Researcher: The target is a lipocalin-like domain-containing protein from Actinomycetes.

Target sequence: MKKHMLLAPLSLALLISTTACTSTASTPTTPSPGTSSADQTGPLNGEWRMTSLEGSGPDAYTEIPYGGQIDFNSETVSVQAMNPDTTAPDTAYTVQGYEAFYGDLSVDEEAGTFSVEIESALARELIGQTLTRNFEVTDDTLVLTPVDVSEGWRATYERHAD

Starting minibinder: MIEKYLSLPPEERRRLFRRFQERIRKKYEEEGLGSSSPQALSFKLYFFFQSLPYPSDNPEYRYLRKEFEEFLKEVLQ

The two are predicted to dock like this:
Amino acid sequence: MKKHMLLAPLSLALLISTTACTSTASTPTTPSPGTSSADQTGPLNGEWRMTSLEGSGPDAYTEIPYGGQIDFNSETVSVQAMNPDTTAPDTAYTVQGYEAFYGDLSVDEEAGTFSVEIESALARELIGQTLTRNFEVTDDTLVLTPVDVSEGWRATYERHAD
Amino acid sequence: MIEKYLSLPPEERRRLFRRFQERIRKKYEEEGLGSSSPQALSFKLYFFFQSLPYPSDNPEYRYLRKEFEEFLKEVLQ
Repeated sequence: MKKHMLLAPLSLALLISTTACTSTASTPTTPSPGTSSADQTGPLNGEWRMTSLEGSGPDAYTEIPYGGQIDFNSETVSVQAMNPDTTAPDTAYTVQGYEAFYGDLSVDEEAGTFSVEIESALARELIGQTLTRNFEVTDDTLVLTPVDVSEGWRATYERHAD
Repeated sequence: MIEKYLSLPPEERRRLFRRFQERIRKKYEEEGLGSSSPQALSFKLYFFFQSLPYPSDNPEYRYLRKEFEEFLKEVLQ
């Protein structure tokens, strides 16, 4: 009943019942076992490279000169990002301009969000926190925004294919 | 005072701004200003920093600018 309780009531588990693969009219004789069933095929899976980070300044969106990557697998998400501007102050996510953390991944595809329970972070105050992000995947582009809109940023990534 | 701040060496600007970030974080907690999480406040202060050369009519940025001027008067003589 841990942190997934909210997801579960939706009976998600049962809905997941949806596994009702009735839509899979075929065979199933051999599922492709060997993988965690729930997260195997999520649209987030894989490596992504940041192509843009924007923030809402006082008058308009402003590009922040960050670069980075984010990697999702069925159990974890790992984030690295760097602000190359050595004169800029840190945010809550950075130490000397660098952001690095990883932790346990949970995805809610219906809501279009994912969460990470941070296990390891350069900014140590993040350890033990859960961060939640809205995501939108369109083709090979991923857009992330904070669920707390007052954070005021938007990150765009391109899939690092294959 | 902001013009004087902007002419300081980069390391001094960063160190002073970090002190300002801490002061504002405490002030937001004590006065119940805004409902922003620590993360949201940190981005707000980052964007405020980026805005220093170009004052804005945004009320929160005017507030932060006033606070930063007061802070700078205390630390820059």

Modeller: Every structure and binding effect discussed here is a computational prediction, not a measurement.

Researcher: What does Phe17→Trp + Ser42→Arg do to the binder?

Modeller: It ranks worse, so the starting design remains the template. There, Phe17 rests on target Pro89, and Ser42 sits against target Thr91 and Ala92, hydrogen-bonding to the latter's backbone. Larger side chains may crowd this target loop, but the mutant cannot be placed reliably.

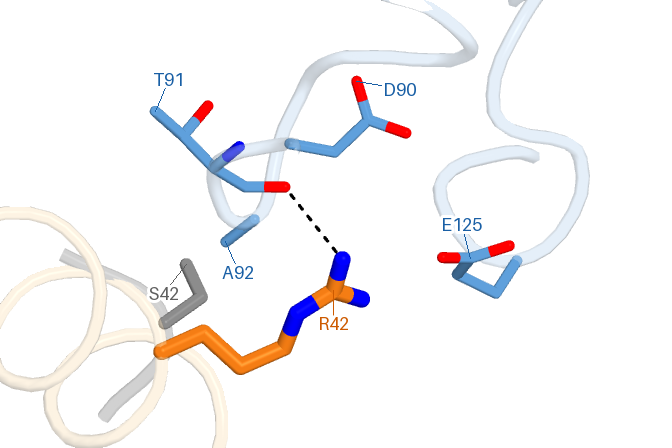
Ser42→Arg beside target Asp90, Thr91 and Ala92, with the old side chain gray, the new one orange and target residues blue. The close-ups each come from a single predicted structure, whose polar contacts are dashed; some don't hold up in repeat predictions, and the text doesn't count them.

Researcher: And Phe49→Gln + Asn58→Glu?

Modeller: Predicted affinity rises, and this becomes the template. Phe49, on helix 3, covers target Thr87, Ala88 and Pro89; glutamine keeps only Pro89 as the binder shifts. Residue 58 grazes target Pro58 either way. These contacts don't explain the gain.

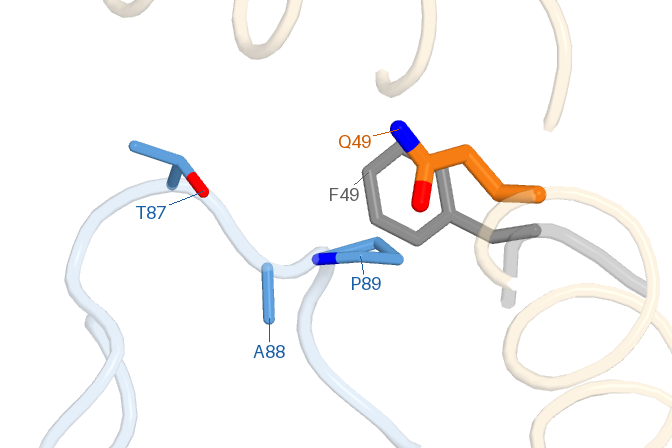
Phe49→Gln with target Thr87, Ala88 and Pro89.

Researcher: What about Ser42→Asn + Phe43→Asp?

Modeller: The predicted effect is strongly negative, with no dependable pose. The template's Phe43, on helix 3, lies against target Thr91, Tyr93 and Trp153. A carboxylate probably suits that largely aromatic patch poorly, though Asn42 may contribute.

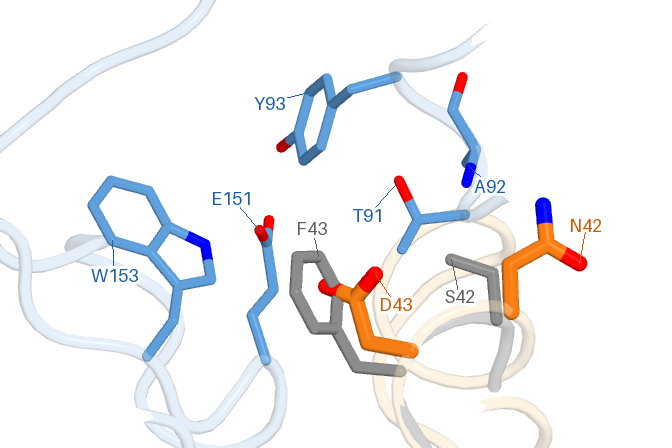
Ser42→Asn + Phe43→Asp overlaid on the template's pose, near target Thr91, Tyr93 and Trp153.

Researcher: How does Ala40→Leu + Tyr46→Thr fare?

Modeller: It ranks far lower, and its placement is uncertain. In the template, Ala40 touches target Ser150 and Glu151, while Tyr46 spans target Ile64, Ala88, Pro89 and Thr91 and hydrogen-bonds to Asn83. Threonine is presumably too short to do the same.

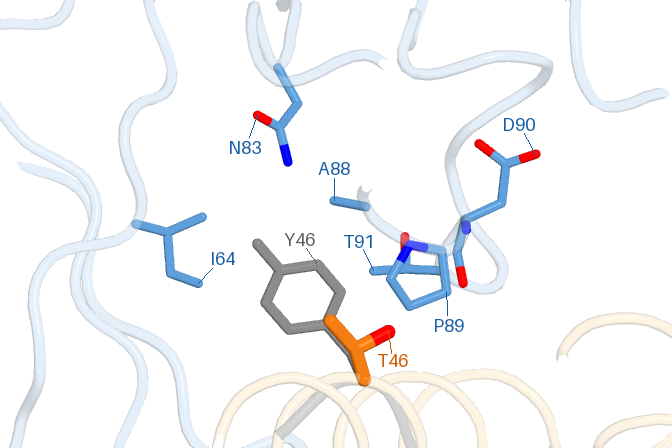
Tyr46→Thr overlaid on the template's pose, near target Ile64, Asn83 and Pro89.

Researcher: Phe43→Leu + Ser56→Val?

Modeller: Predicted affinity falls sharply. Leu43 loses the ring's partners and only skims target Ile64 and Glu151. The binder shifts, and its Tyr46 leaves target Thr91. Residue 56 still meets target Pro58, so the likelier problem is position 43, where hydrophobicity alone seems insufficient.

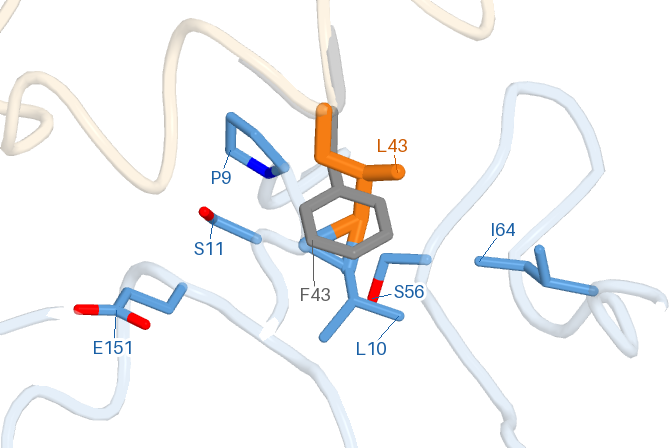
Phe43→Leu near target Ile64 and Glu151, with the old binder overlaid on the new pose.

Researcher: What happens with Phe43→Val + Phe47→Asn?

Modeller: This ranks much worse and yields no trustworthy pose. It removes both the ring against target Trp153 and the Phe47 ring covering target Gly55, Gly57 and Ile64, plausibly stripping too much nonpolar surface from helix 3.

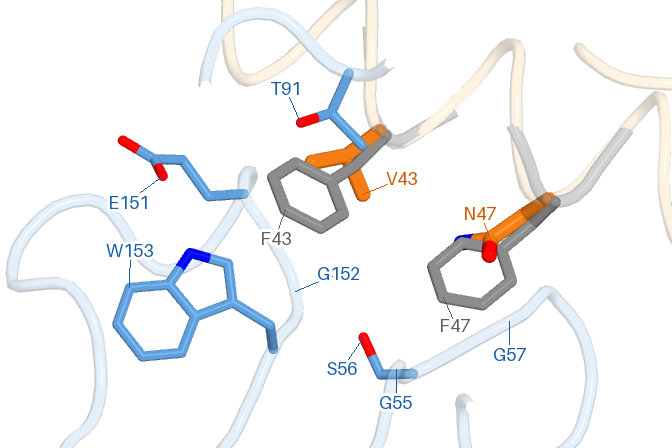
Phe43→Val + Phe47→Asn overlaid on the template's pose, near target Gly55, Gly57 and Trp153.

Researcher: And Ser37→Thr + Tyr46→Arg?

Modeller: The pair is predicted to weaken binding greatly. The template's Ser37 hydrogen-bonds to target Asp148, and its Tyr46 to target Asn83. Flexible, charged arginine may be a poor substitute for the ring, but the mutant's geometry is too uncertain to tell.

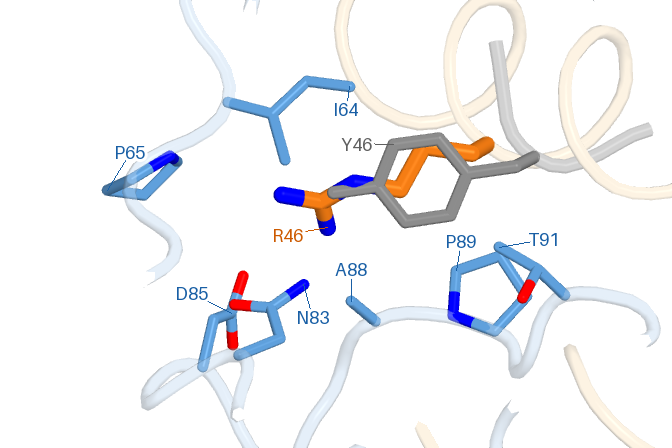
Tyr46→Arg with target Ile64, Asn83, Asp85 and Pro89.

Researcher: What about Lys44→Pro + Phe47→Leu?

Modeller: Predicted affinity rises sharply, and both edits join the template. Lys44 has no steady partner, whereas Pro44 meets target Gly152. Leu47 keeps target Gly55 and Ile64, trading Gly57 for Ser56 and Thr62. As the binder shifts, its Leu41 gains a backbone hydrogen bond with target Ser150, its Arg14 reaches target Pro89, and its Ser35 replaces Ser37 in bonding to target Asp148. Binder Ala40 loosens its contacts. Proline often suits a helix's first turn, and leucine may let this helix settle closer, but their contributions can't be separated.

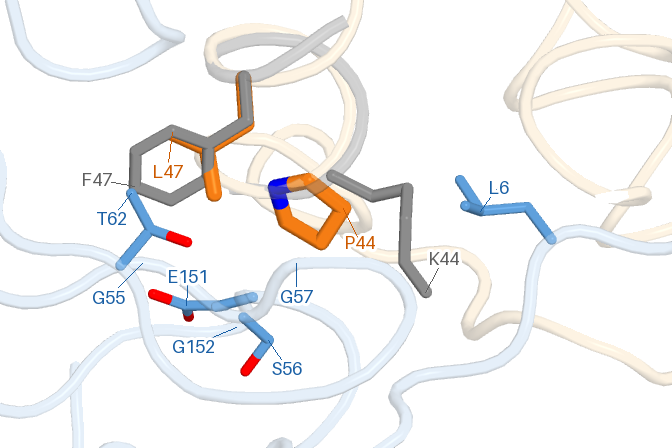
Lys44→Pro + Phe47→Leu near target Gly55, Thr62 and Gly152, with the old binder overlaid on the new pose.

Researcher: How does Gln39→Lys + Tyr46→Met compare?

Modeller: It ranks far worse. Lys39 keeps glutamine's contacts, including the hydrogen bond to target Gln129. Met46 retains target Ile64 and Pro89 but loses Ala88 and the Asn83 bond, making it the likelier cause. Binder Gln21 and Ser35 also lose hydrogen bonds.

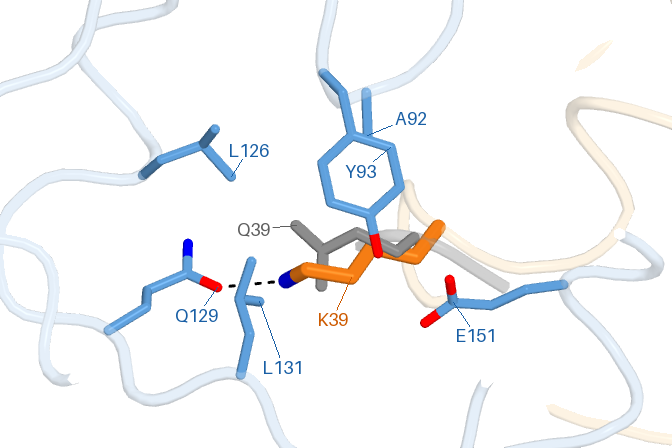
Gln39→Lys with target Ala92, Tyr93, Gln129 and Glu151.

Researcher: Ser42→Gln + Tyr46→Ile?

Modeller: The predicted effect is negative. Gln42 stays on target Thr91 and adds a hydrogen bond to the Ala92 backbone, but Ile46 gives up target Ala88 and Asn83. A new salt bridge from binder Arg14 to target Asp90 may partly offset that loss.

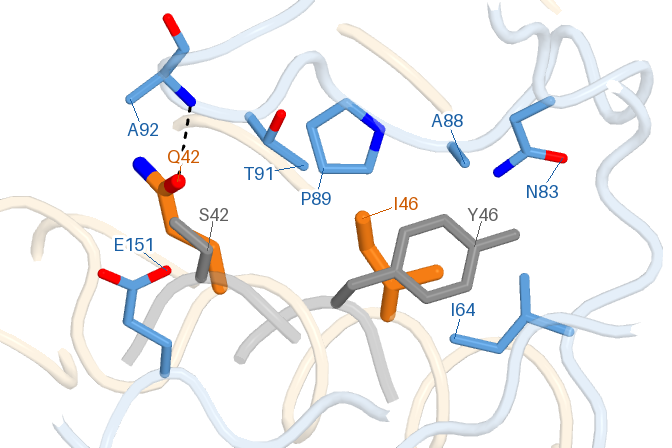
Ser42→Gln + Tyr46→Ile with target Ile64, Asn83, Thr91 and Ala92.

Researcher: What does Tyr46→His + Gln50→Ile do?

Modeller: It ranks much lower. His46 hydrogen-bonds to the backbone of target Pro89 instead of to Asn83, suggesting that a shorter polar ring cannot stand in for tyrosine. Ile50 also drops glutamine's faint contacts with target Asp85, Ala88 and Pro89.

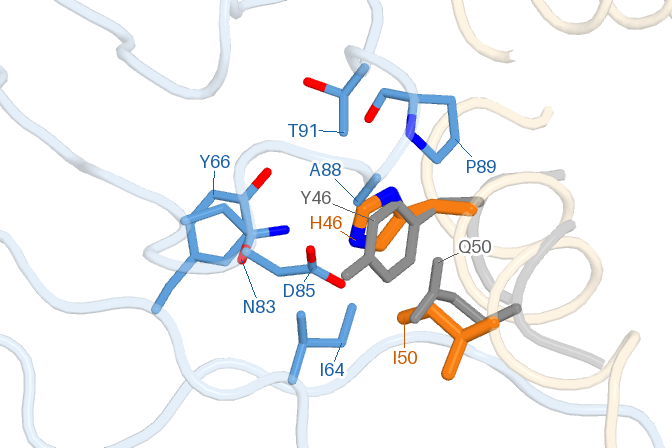
Tyr46→His + Gln50→Ile with target Ile64, Asn83, Asp85 and Pro89.

Researcher: And Arg13→Gln + Leu47→Phe?

Modeller: Predicted affinity falls. Gln13 loses a glancing contact with target Thr87. Phe47 keeps leucine's partners and adds target Gly57, but binder Pro44 moves from target Gly152 to Ser56. The ring may disturb the helix's seating despite touching more.

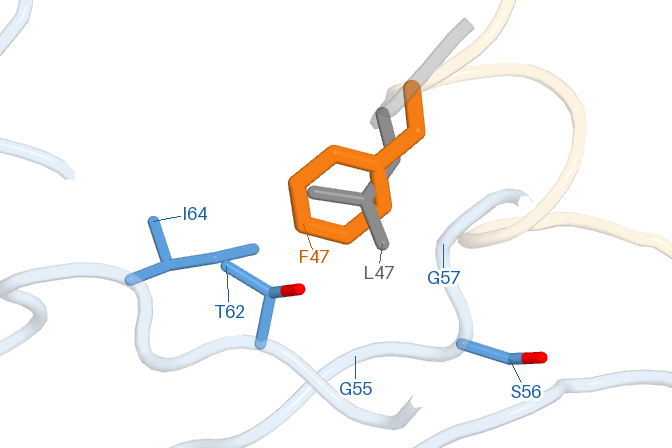
Leu47→Phe with target Gly55, Ser56, Gly57, Thr62 and Ile64.

Researcher: How about Ala40→His + Glu58→His?

Modeller: That mutant ranks lower. His40, like alanine, only brushes the target. His58 replaces a like-charge encounter with target Asp59 by a hydrogen bond, which looks helpful locally. However, the binder shifts, breaking the bonds from its Gln21 and Gln39 to target Asp90 and Gln129, which may cost more.

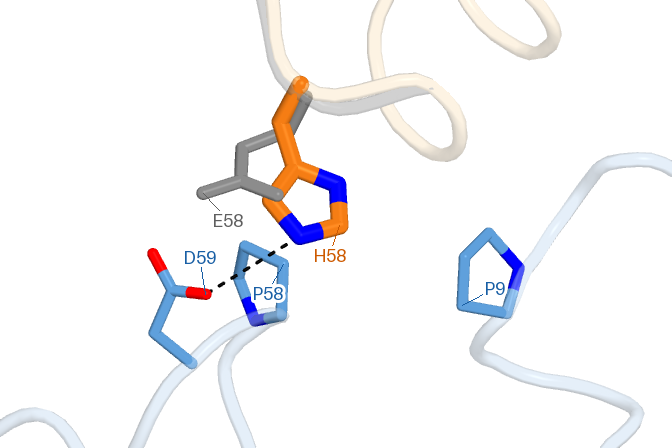
Glu58→His near target Pro58 and Asp59, with the old binder overlaid on the new pose.

Researcher: Phe17→Met + Glu58→Met?

Modeller: This is predicted to weaken binding. Met58 stays on target Pro58 without the charge, but Met17 lets go of target Pro89, and binder Gln21 loses its bond to the target's Asp90 backbone. Loosening helix 2 probably outweighs any relief of repulsion.

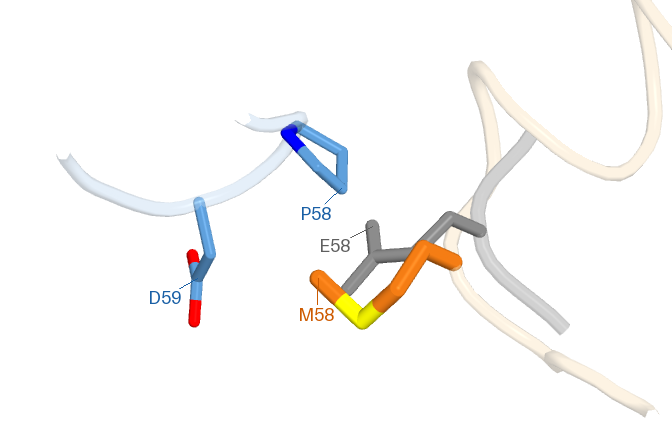
Glu58→Met with target Pro58 and Asp59.

Researcher: What comes of Phe17→Thr + Glu60→Val?

Modeller: It ranks worse. Thr17 still touches target Pro89, while Val60, on helix 4, exchanges target Leu7 for Pro58. Binder Arg14 leaves target Pro89 for a salt bridge with Asp90, and binder Phe43 loses target Leu53. These mixed changes offer no clear cause.

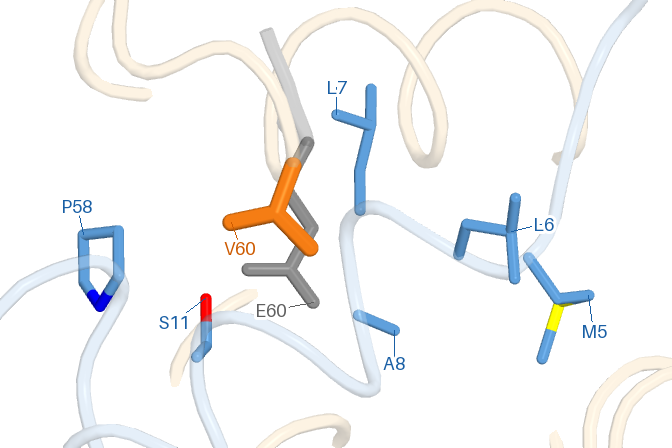
Glu60→Val with target Leu7 and Pro58.

Researcher: And Ser35→Asp + Leu47→Phe?

Modeller: Predicted affinity falls steeply. Ser35, in a binder loop, hydrogen-bonds to target Asp148; aspartate bonds to target Ser150 instead and puts a negative charge beside Asp148. Phe47 again comes with binder Pro44 leaving target Gly152. Repulsion may compound a poorer fit.

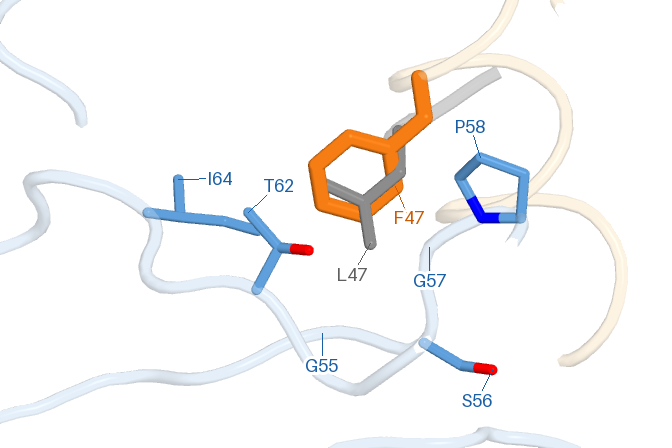
Leu47→Phe with target Gly55, Gly57, Pro58, Thr62 and Ile64.

Researcher: What about Phe43→Val + Tyr46→Phe?

Modeller: The predicted effect is large and negative. Val43 keeps target Trp153 and a backbone bond with Glu151, but trades Leu53, Ile64, Thr91 and Tyr93 for Gly55 and Gly152. Phe46 lacks the hydroxyl that bonds to target Asn83. Either loss could matter.

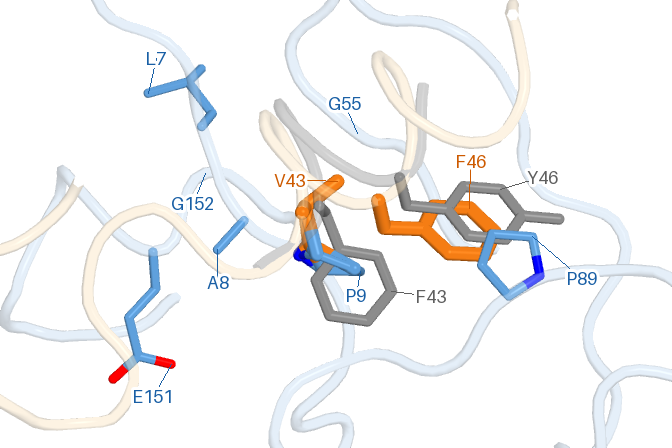
Phe43→Val + Tyr46→Phe with target Gly55, Pro89, Glu151 and Gly152.

Researcher: Which design ranks highest overall?

Modeller: The template carrying Lys44→Pro + Phe47→Leu + Phe49→Gln + Asn58→Glu, which ranks far higher than the start and has a confidently predicted interface.

Final sequence: MIEKYLSLPPEERRRLFRRFQERIRKKYEEEGLGSSSPQALSFPLYLFQQSLPYPSDEPEYRYLRKEFEEFLKEVLQ

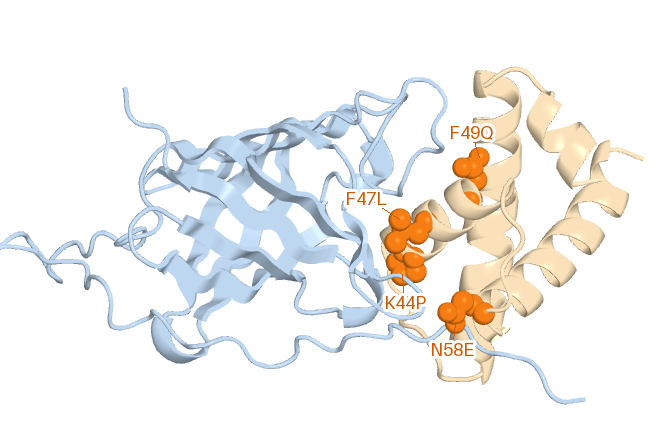
The final complex, with the target pale blue, the binder pale orange and side chains that differ from the start as orange spheres.

Researcher: What does this target want from a binder?

Modeller: The predictions favor two aromatic anchors on helix 3: Phe43 against target Leu53, Ile64, Tyr93 and Trp153, and Tyr46 lying on target Pro89 while bonding to Asn83. They also favor proline at binder position 44 together with leucine at 47, facing target Gly152 and Gly55. Around this core, Phe17 covers target Pro89, and neutral polar side chains at 21, 35 and 39 supply hydrogen bonds. Position 49 needs no ring.

They disfavor smaller or charged replacements for either anchor, a return to phenylalanine at 47, and an acid beside target Asp148. Because the edits come in pairs, each single-position preference remains an inference.